A minibinder against a Chloroflexota arsenate reductase

The binder covers a mostly helical surface on an arsenate reductase from an unclassified Chloroflexota bacterium (the sequence may be just one domain of the protein). Two helices and an adjoining loop form the site, which has a nonpolar middle with charged residues on either side. All structures and changes in binding described here come from computation, not experiment.

Target sequence: MQVFGREDSQETRAALRFFKERRLALQFVDLRRKPIAAGELRRFAERLGAAALVDTAGRAWAEAGLGYLRMDDTELAARLLADQRLLRLPLVRVGNEFAAGRDEAGWKALLQRA

Starting binder, 77 residues: SNEPTDEEDEELIRILQRRIAIVERLMNWASRQKSQSGDPDDQEFYEDLRDELWVIFTFLKLGLKEAQRRLARRQAQ

A model of the two together, with the target as the first chain:
């Protein structure tokens, strides 16, 4: 299981606690140290859609001034590659199952696959 | 003036559309090469190639959309 996030994110810490309390071994990828690799982002975007990966409630989204634009998934993916502060953290993967943001139903589903 | 004209943006849009079409064909080709290969090292190469082509594709699409929006904004003034 992989968790992509930032330790200063409440949603990331909630996910780490959720999986650790359930005794799941996980790899934490700290996005403060390195950006998510393009291939990993592509797999999340293909499975969930790029719109599901964007934190539209976040400061980075507000600062980018993008709310007036209607963007398709490809354009959103480019913006996520260019500015990973836009990501809806955490991003969680087990095999071919994916979740983005604070999604406890998604996290429960991932437990059945772990 | 250093700002692009409508004609310059229209030409840029045509160029970007052609490049996008080429990259899409390359991504499809890379996927077929991966699926046709029996060698795990070749399969990994074609997956990595598709990842890199996807990055190029997304930035071309962003550039295209920005040129289209700039043109539309100017025509609405």
């Amino acid at each position: 299981m992989q968790v992509f996030g930032r330790e200063d994110s409440q949603e990331t810490r909630a996910a780490l606690r959720f999986f650790k309390e359930r005794r799941l071994a996980l790899q934490f990828v700290d996005l403060r140290r390195k950006p998510i690799a393009a291939g990993e982002l592509r797999r999340f975007a293909e499975r969930l859609g790029a719109a599901a990966l964007v934190d539209t409630a976040g400061r980075a989204w507000a600062e980018a001034g993008l709310g007036y634009l209607r963007m398709d998934d490809t354009e959103l993916a480019a913006r996520l590659l260019a500015d990973q502060r836009l990501l809806r953290l955490p991003l969680v993967r087990v095999g071919n199952e994916f979740a983005a943001g604070r999604d406890e139903a998604g996290w429960k589903a991932l437990l059945q696959r772990a | 003036s250093n700002e692009p004209t409508d004609e310059e943006d229209e030409e840029l849009i045509r160029i970007l559309q052609r490049r996008i079409a080429i990259v899409e064909r390359l991504m499809n080709w890379a996927s077929r090469q991966k699926s046709q290969s029996g060698d795990p090292d070749d399969q990994e190469f074609y997956e990595d190639l598709r990842d890199e082509l996807w990055v190029i594709f997304t930035f071309l699409k962003l550039g295209l959309k920005e040129a289209q929006r700039r043109l539309a904004r100017r025509q609405a003034q």

The binder meets the target along its second helix. At one end, binder E47 and D51 form salt bridges with target R42 and R43. In the middle, binder W54, V55, F57, T58, F59 and L62 cover a patch that includes target L41, T74, A77, A78, L81 and A82. At the other end, binder K61, E66 and R69 pair with target D72, R79 and E75, respectively. Mutations always refer to the binder, and each candidate is made from and compared with the template, the best design up to that point.

1. F59L/K65L is predicted to impair binding. The F59 ring lies against target A78, L81 and A82, whereas leucine makes no lasting contact. L65 rests on target E75, as the lysine did. Elsewhere, binder V55 loses target L81, binder T58 loses target T74, and binder R69 gives up its hydrogen bond to the backbone of target R70. Leucine may be too short to fill the ring's place. The starting design remains the template.

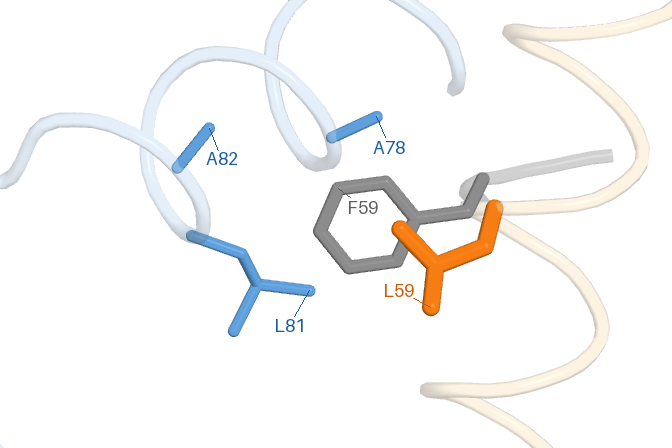
F59L near target A78, L81 and A82, with the old side chain in gray, the new one in orange and target residues in blue. Here and below, any dashes link polar atoms that lie close in one sampled model; the discussion ignores those that don't recur across predictions.

2. E47Y/F57H is predicted to be deleterious. Tyrosine at 47 leans on target R43 and hydrogen bonds to it, but the glutamate's salt bridges to R42 and R43 are gone. H57 does not keep the phenylalanine's contact with target T74. Binder T58 gains contact with target A77 and L81, which apparently does not make up for the lost charge pairing and ring contact. Neither mutation is kept.

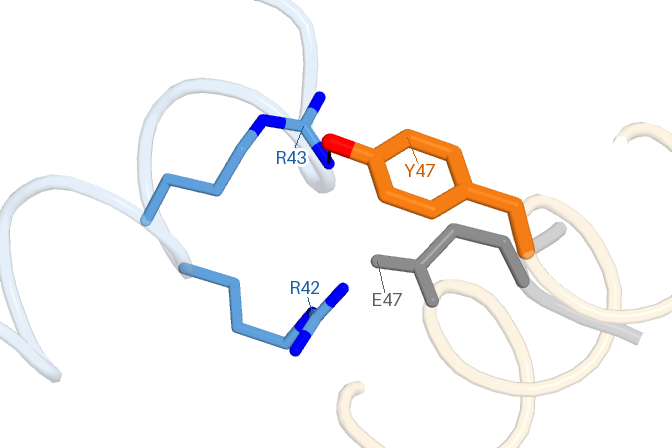
E47Y beside target R42 and R43.

3. With F57K/T58V, predicted binding is reduced. The flexible lysine at 57 finds no stable partner where the ring lay on target T74. V58 touches target A77, A78 and L81, while the threonine touched T74 and A78, so both positions let go of T74. Binder K65 gains a salt bridge to target D72, and binder E66 loses its own to R79. Uncovering T74 is a plausible cost, and the template is unchanged.

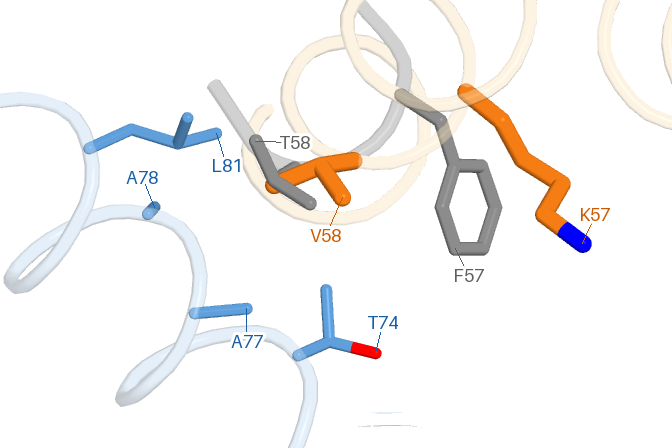
T58V and F57K with target T74, A77, A78 and L81.

4. T58H/F59Q is expected to be a much weaker binder. H58 keeps target T74 and A78 and extends to A77 and L81, but Q59 drops the ring's contacts with A78, L81 and A82. Binder E66 again parts from target R79. Polar side chains are likely a poor match for this patch of alanine and leucine, however much of it the histidine touches. The candidate is discarded.

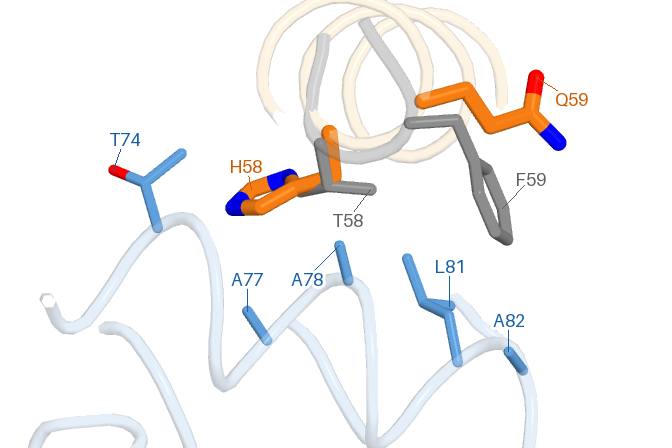
T58H and F59Q with target T74, A77, A78, L81 and A82.

5. F57Y/T58V is predicted to improve binding. The partners stay the same: Y57 lies on target T74, and V58 on T74 and A78. Valine has threonine's shape with a methyl in place of the hydroxyl, which may suit a nonpolar surface better. Candidate 3 also has T58V and differs only in having lysine at 57, so tyrosine is the better of those two residues there. Which mutation supplies the gain over the start is unresolved. This candidate becomes the template.

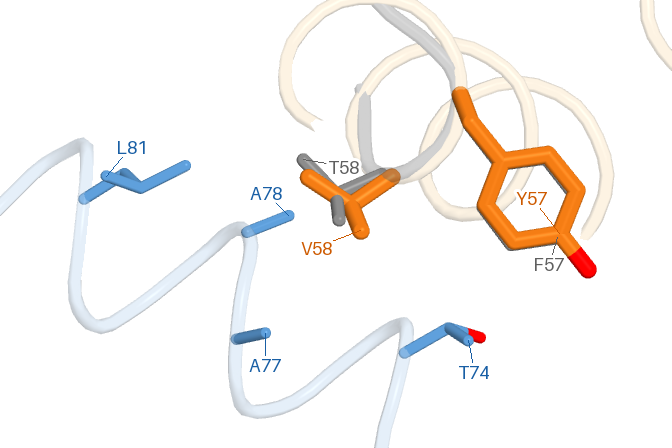
T58V and F57Y with target T74, A77, A78 and L81.

6. V58D/K61R is predicted to be very harmful. In the template, V58 sits against target T74 and A78, and K61 touches T74. The candidate cannot be placed on the target with confidence, so its contacts are unknown. Burying an aspartate's charge against a nonpolar patch seems a likelier cause than exchanging one basic residue for another, though the two are not tested apart. The template stands.

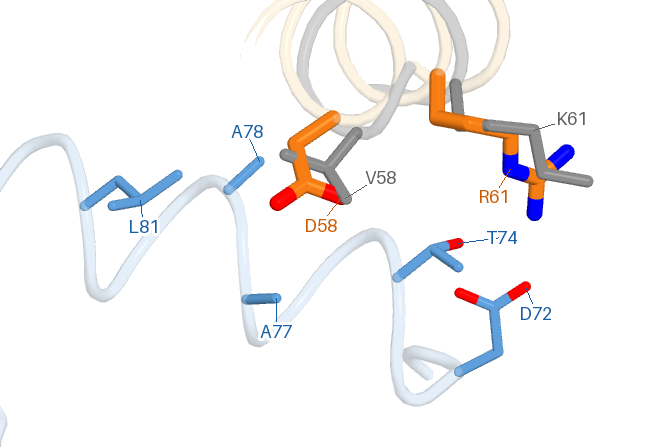
V58D and K61R, laid onto the earlier design's pose, with target D72, T74, A77, A78 and L81.

7. Predicted binding is improved by K61H/K65S. Where K61 touched only target T74, histidine fits against D72, T74 and E75 and hydrogen bonds to D72. Serine at 65 only grazes target E75, on which the lysine rested. A compact polar ring may suit this acidic edge, although the hydrogen bond does not persist in later models and the serine's share is unknown. Both mutations join the template.

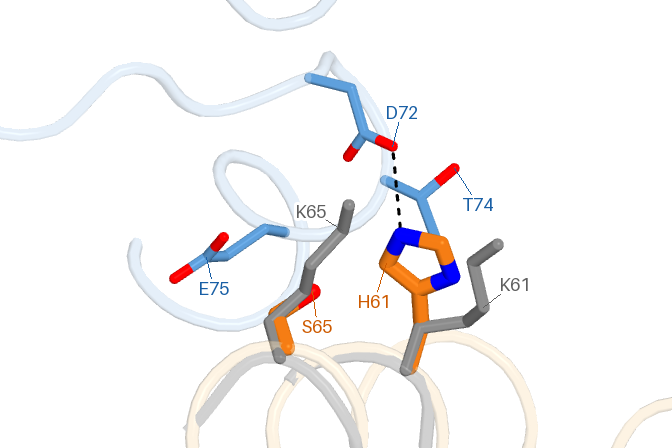
K61H and K65S beside target D72, T74 and E75.

8. Y57W/F59L is predicted to impair binding severely. Tryptophan keeps the tyrosine's contact with target T74, but L59 just brushes A78 and no longer reaches L81 or A82. Binder H61 also loses target D72 and E75, while binder S65 moves against E75. The loss at 59 echoes candidate 1, and the bulkier ring at 57 may add to the damage. Neither change is carried forward.

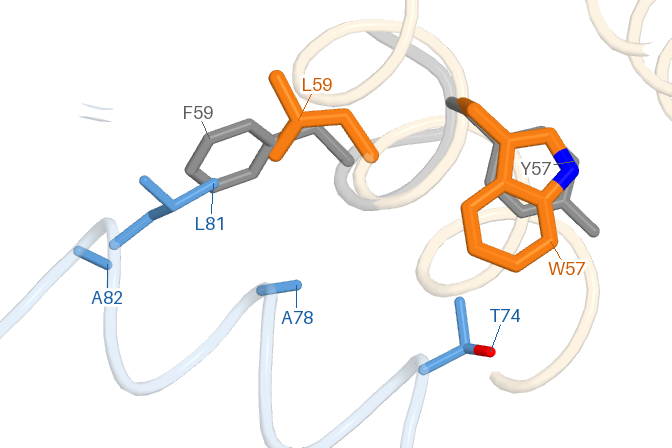
F59L and Y57W with target T74, A78, L81 and A82.

9. D51A/F59L is predicted to be strongly deleterious. D51 sits against target G39 and forms salt bridges with R42 and R43, whereas alanine has no charge and only skims G39 and R42. L59 again retains just a faint contact with target A78. The candidate gives up charge pairing and nonpolar contact at once, which probably explains the size of the drop. The template is retained.

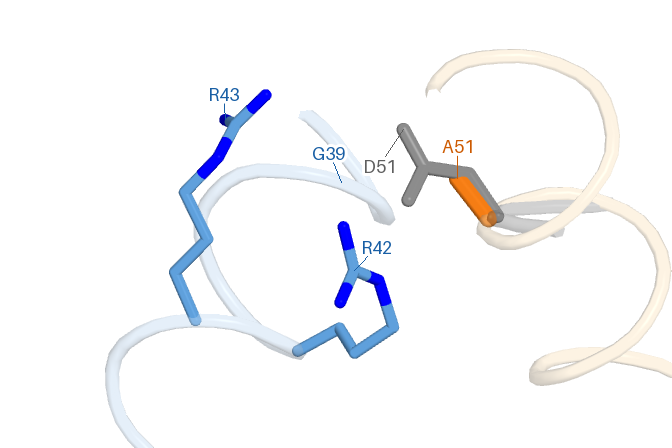
D51A beside target G39, R42 and R43.

10. R50I/L62M is predicted to be beneficial. R50 forms a salt bridge with target E46 but also puts a positive charge close to target R42. Isoleucine removes both interactions and makes only glancing contact with R42. M62 lies against target E75, A78 and R79, just as the leucine did. Relief of the repulsion could account for the gain, as could a closer fit by the flexible methionine. The pair goes into the new template.

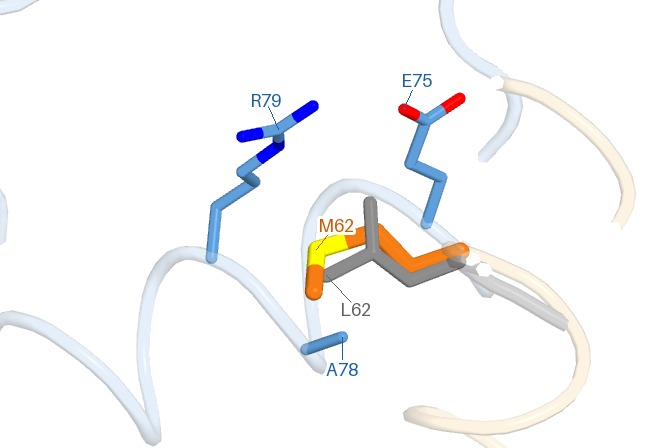
L62M with target E75, A78 and R79.

11. E47Y/F59L is expected to be a weaker binder. As in candidate 2, tyrosine trades the salt bridges with target R42 and R43 for contact and a hydrogen bond with R43. L59 once more has only a slight hold on target A78, in place of the ring's spread over A78, L81 and A82. Either loss could be responsible, and the template keeps E47 and F59.

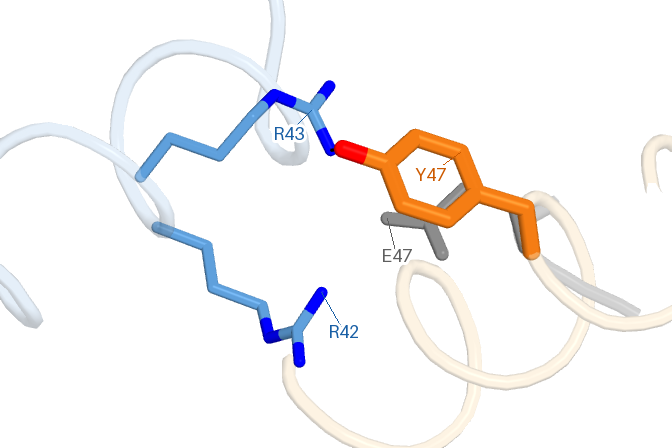
E47Y next to target R42 and R43.

12. With V58L/S65T, predicted binding is greatly reduced. L58 adds target A77 to the valine's contacts with T74 and A78. T65 hydrogen bonds to target E75, which the serine only grazed, and binder R69 bonds to the backbone of target R70. However, binder W54 loses target L81, and binder F59 loses A78 and A82. The longer leucine may prop the helices apart and unseat these rings. The candidate is set aside.

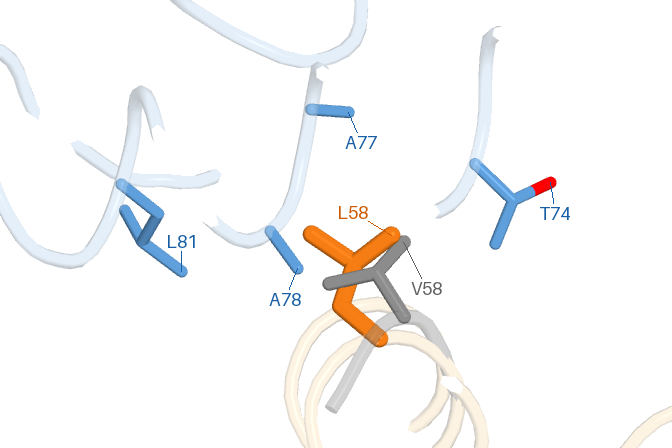
V58L with target T74, A77, A78 and L81.

13. M62F/E66H is predicted to be very harmful. F62 keeps the methionine's contacts with target A78 and R79 but not E75, and H66 has no lasting partner in place of the salt bridge to R79. Binder R69 gains its backbone hydrogen bond to target R70, while binder F59 slips off target A82. A rigid ring at 62 may crowd F59, on top of the lost charge pair. The template does not change.

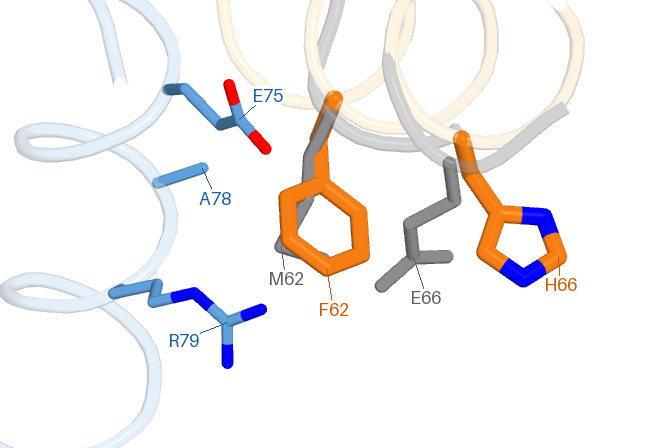
M62F and E66H with target E75, A78 and R79.

14. V58T/M62Y is predicted to impair binding sharply. T58 touches target T74 and A78, and Y62 touches E75, A78 and R79, matching the residues they replace. Binder F59 loses target A82, as it did with the other ring at 62. Crowding and the return of a hydroxyl at 58 may both contribute, but the contacts alone do not explain so large a drop. V58 and M62 stay.

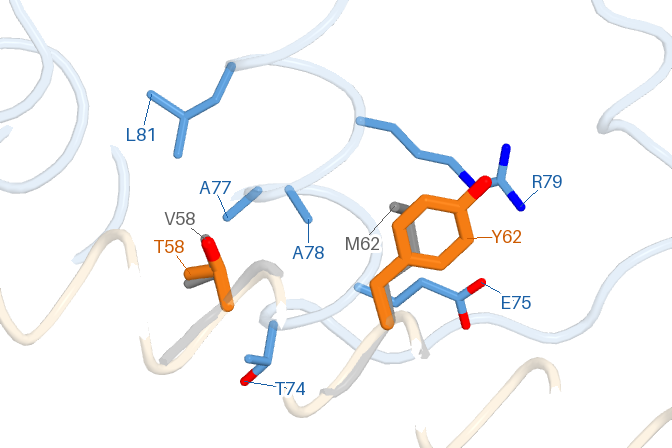
V58T and M62Y with target T74, E75, A77, A78, R79 and L81.

15. Predicted binding is reduced by F59N/E66F. The small, polar asparagine hardly reaches target A78 and leaves L81 and A82 altogether. Phenylalanine at 66 cannot replace the salt bridge to target R79 and finds no other stable contact. Each mutation removes an interaction without supplying a new one, so both may contribute. Neither is adopted.

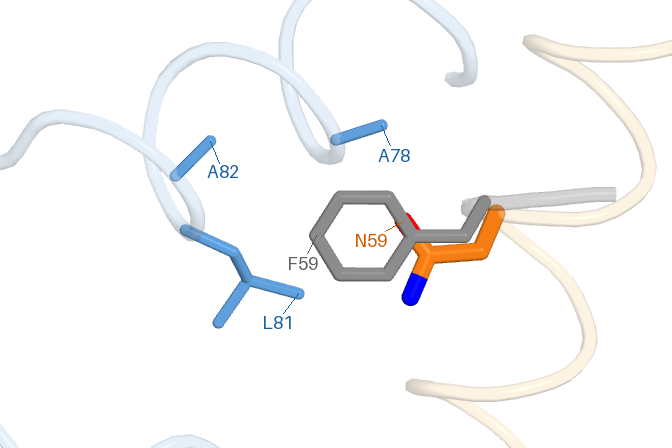
F59N near target A78, L81 and A82.

16. H61Y/A76N is predicted to be neutral. In the current template H61 touches only target T74, while tyrosine contacts D72, T74 and E75 and hydrogen bonds to D72. Binder position 76 has no consistent contact as either alanine or asparagine. The added contacts bring no clear gain, which suggests that either polar ring can serve at 61. The template is left as it is.

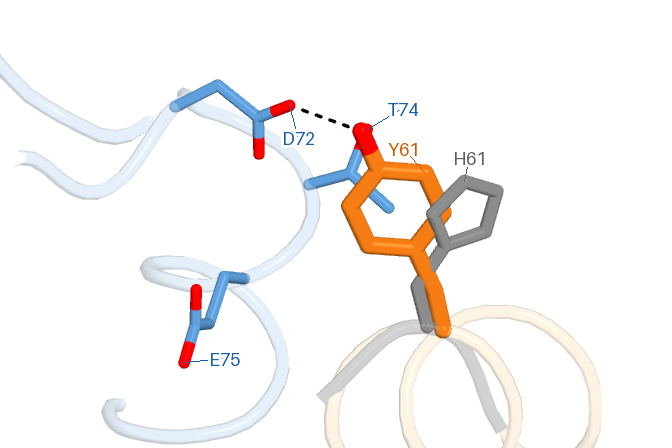
H61Y beside target D72, T74 and E75.

The best design overall is candidate 10, which differs from the start by R50I/F57Y/T58V/K61H/L62M/K65S. It is expected to be a much stronger binder than the starting design, and its interface is modelled with confidence.

Final binder sequence: SNEPTDEEDEELIRILQRRIAIVERLMNWASRQKSQSGDPDDQEFYEDLIDELWVIYVFLHMGLSEAQRRLARRQAQ

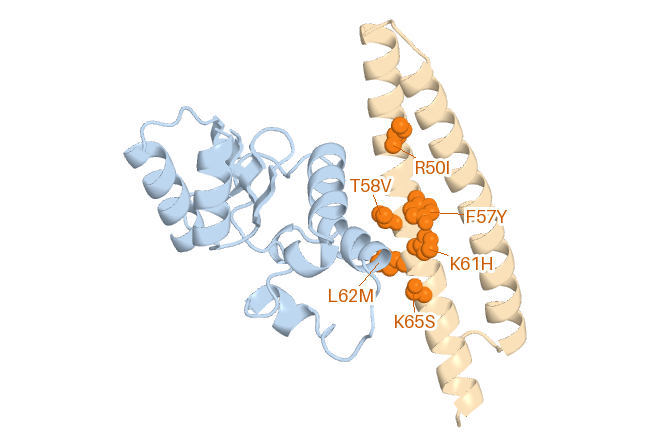
The whole final complex, with the target in pale blue, the binder in pale orange and side chains that differ from the start as orange spheres.

The predictions favor a closely fitted nonpolar center flanked by complementary charges, with the caveat that mutations are always tested in pairs. Binder W54, V55 and F59 cover the patch around target L81. The first two are never mutated, and every candidate that replaces F59, whether with leucine, glutamine or asparagine, has reduced predicted binding. Position 57 does best with a ring such as tyrosine over target T74. Position 58 favors a small nonpolar side chain such as valine against target A78, rather than a larger or charged one. Position 62 suits methionine or leucine, while rings there coincide with F59 losing target A82.

At the edges, the predictions favor acidic binder residues at 47 and 51 facing target R42 and R43, and at 66 facing target R79. Binder R69 pairs with target E75 in both the starting and final designs. The best design also has an uncharged residue at 50, a polar ring at 61 and a small serine at 65. The changes to avoid are removing the acidic residues, shrinking F59 and adding bulk or charge at 58, even when the new side chain touches more of the target.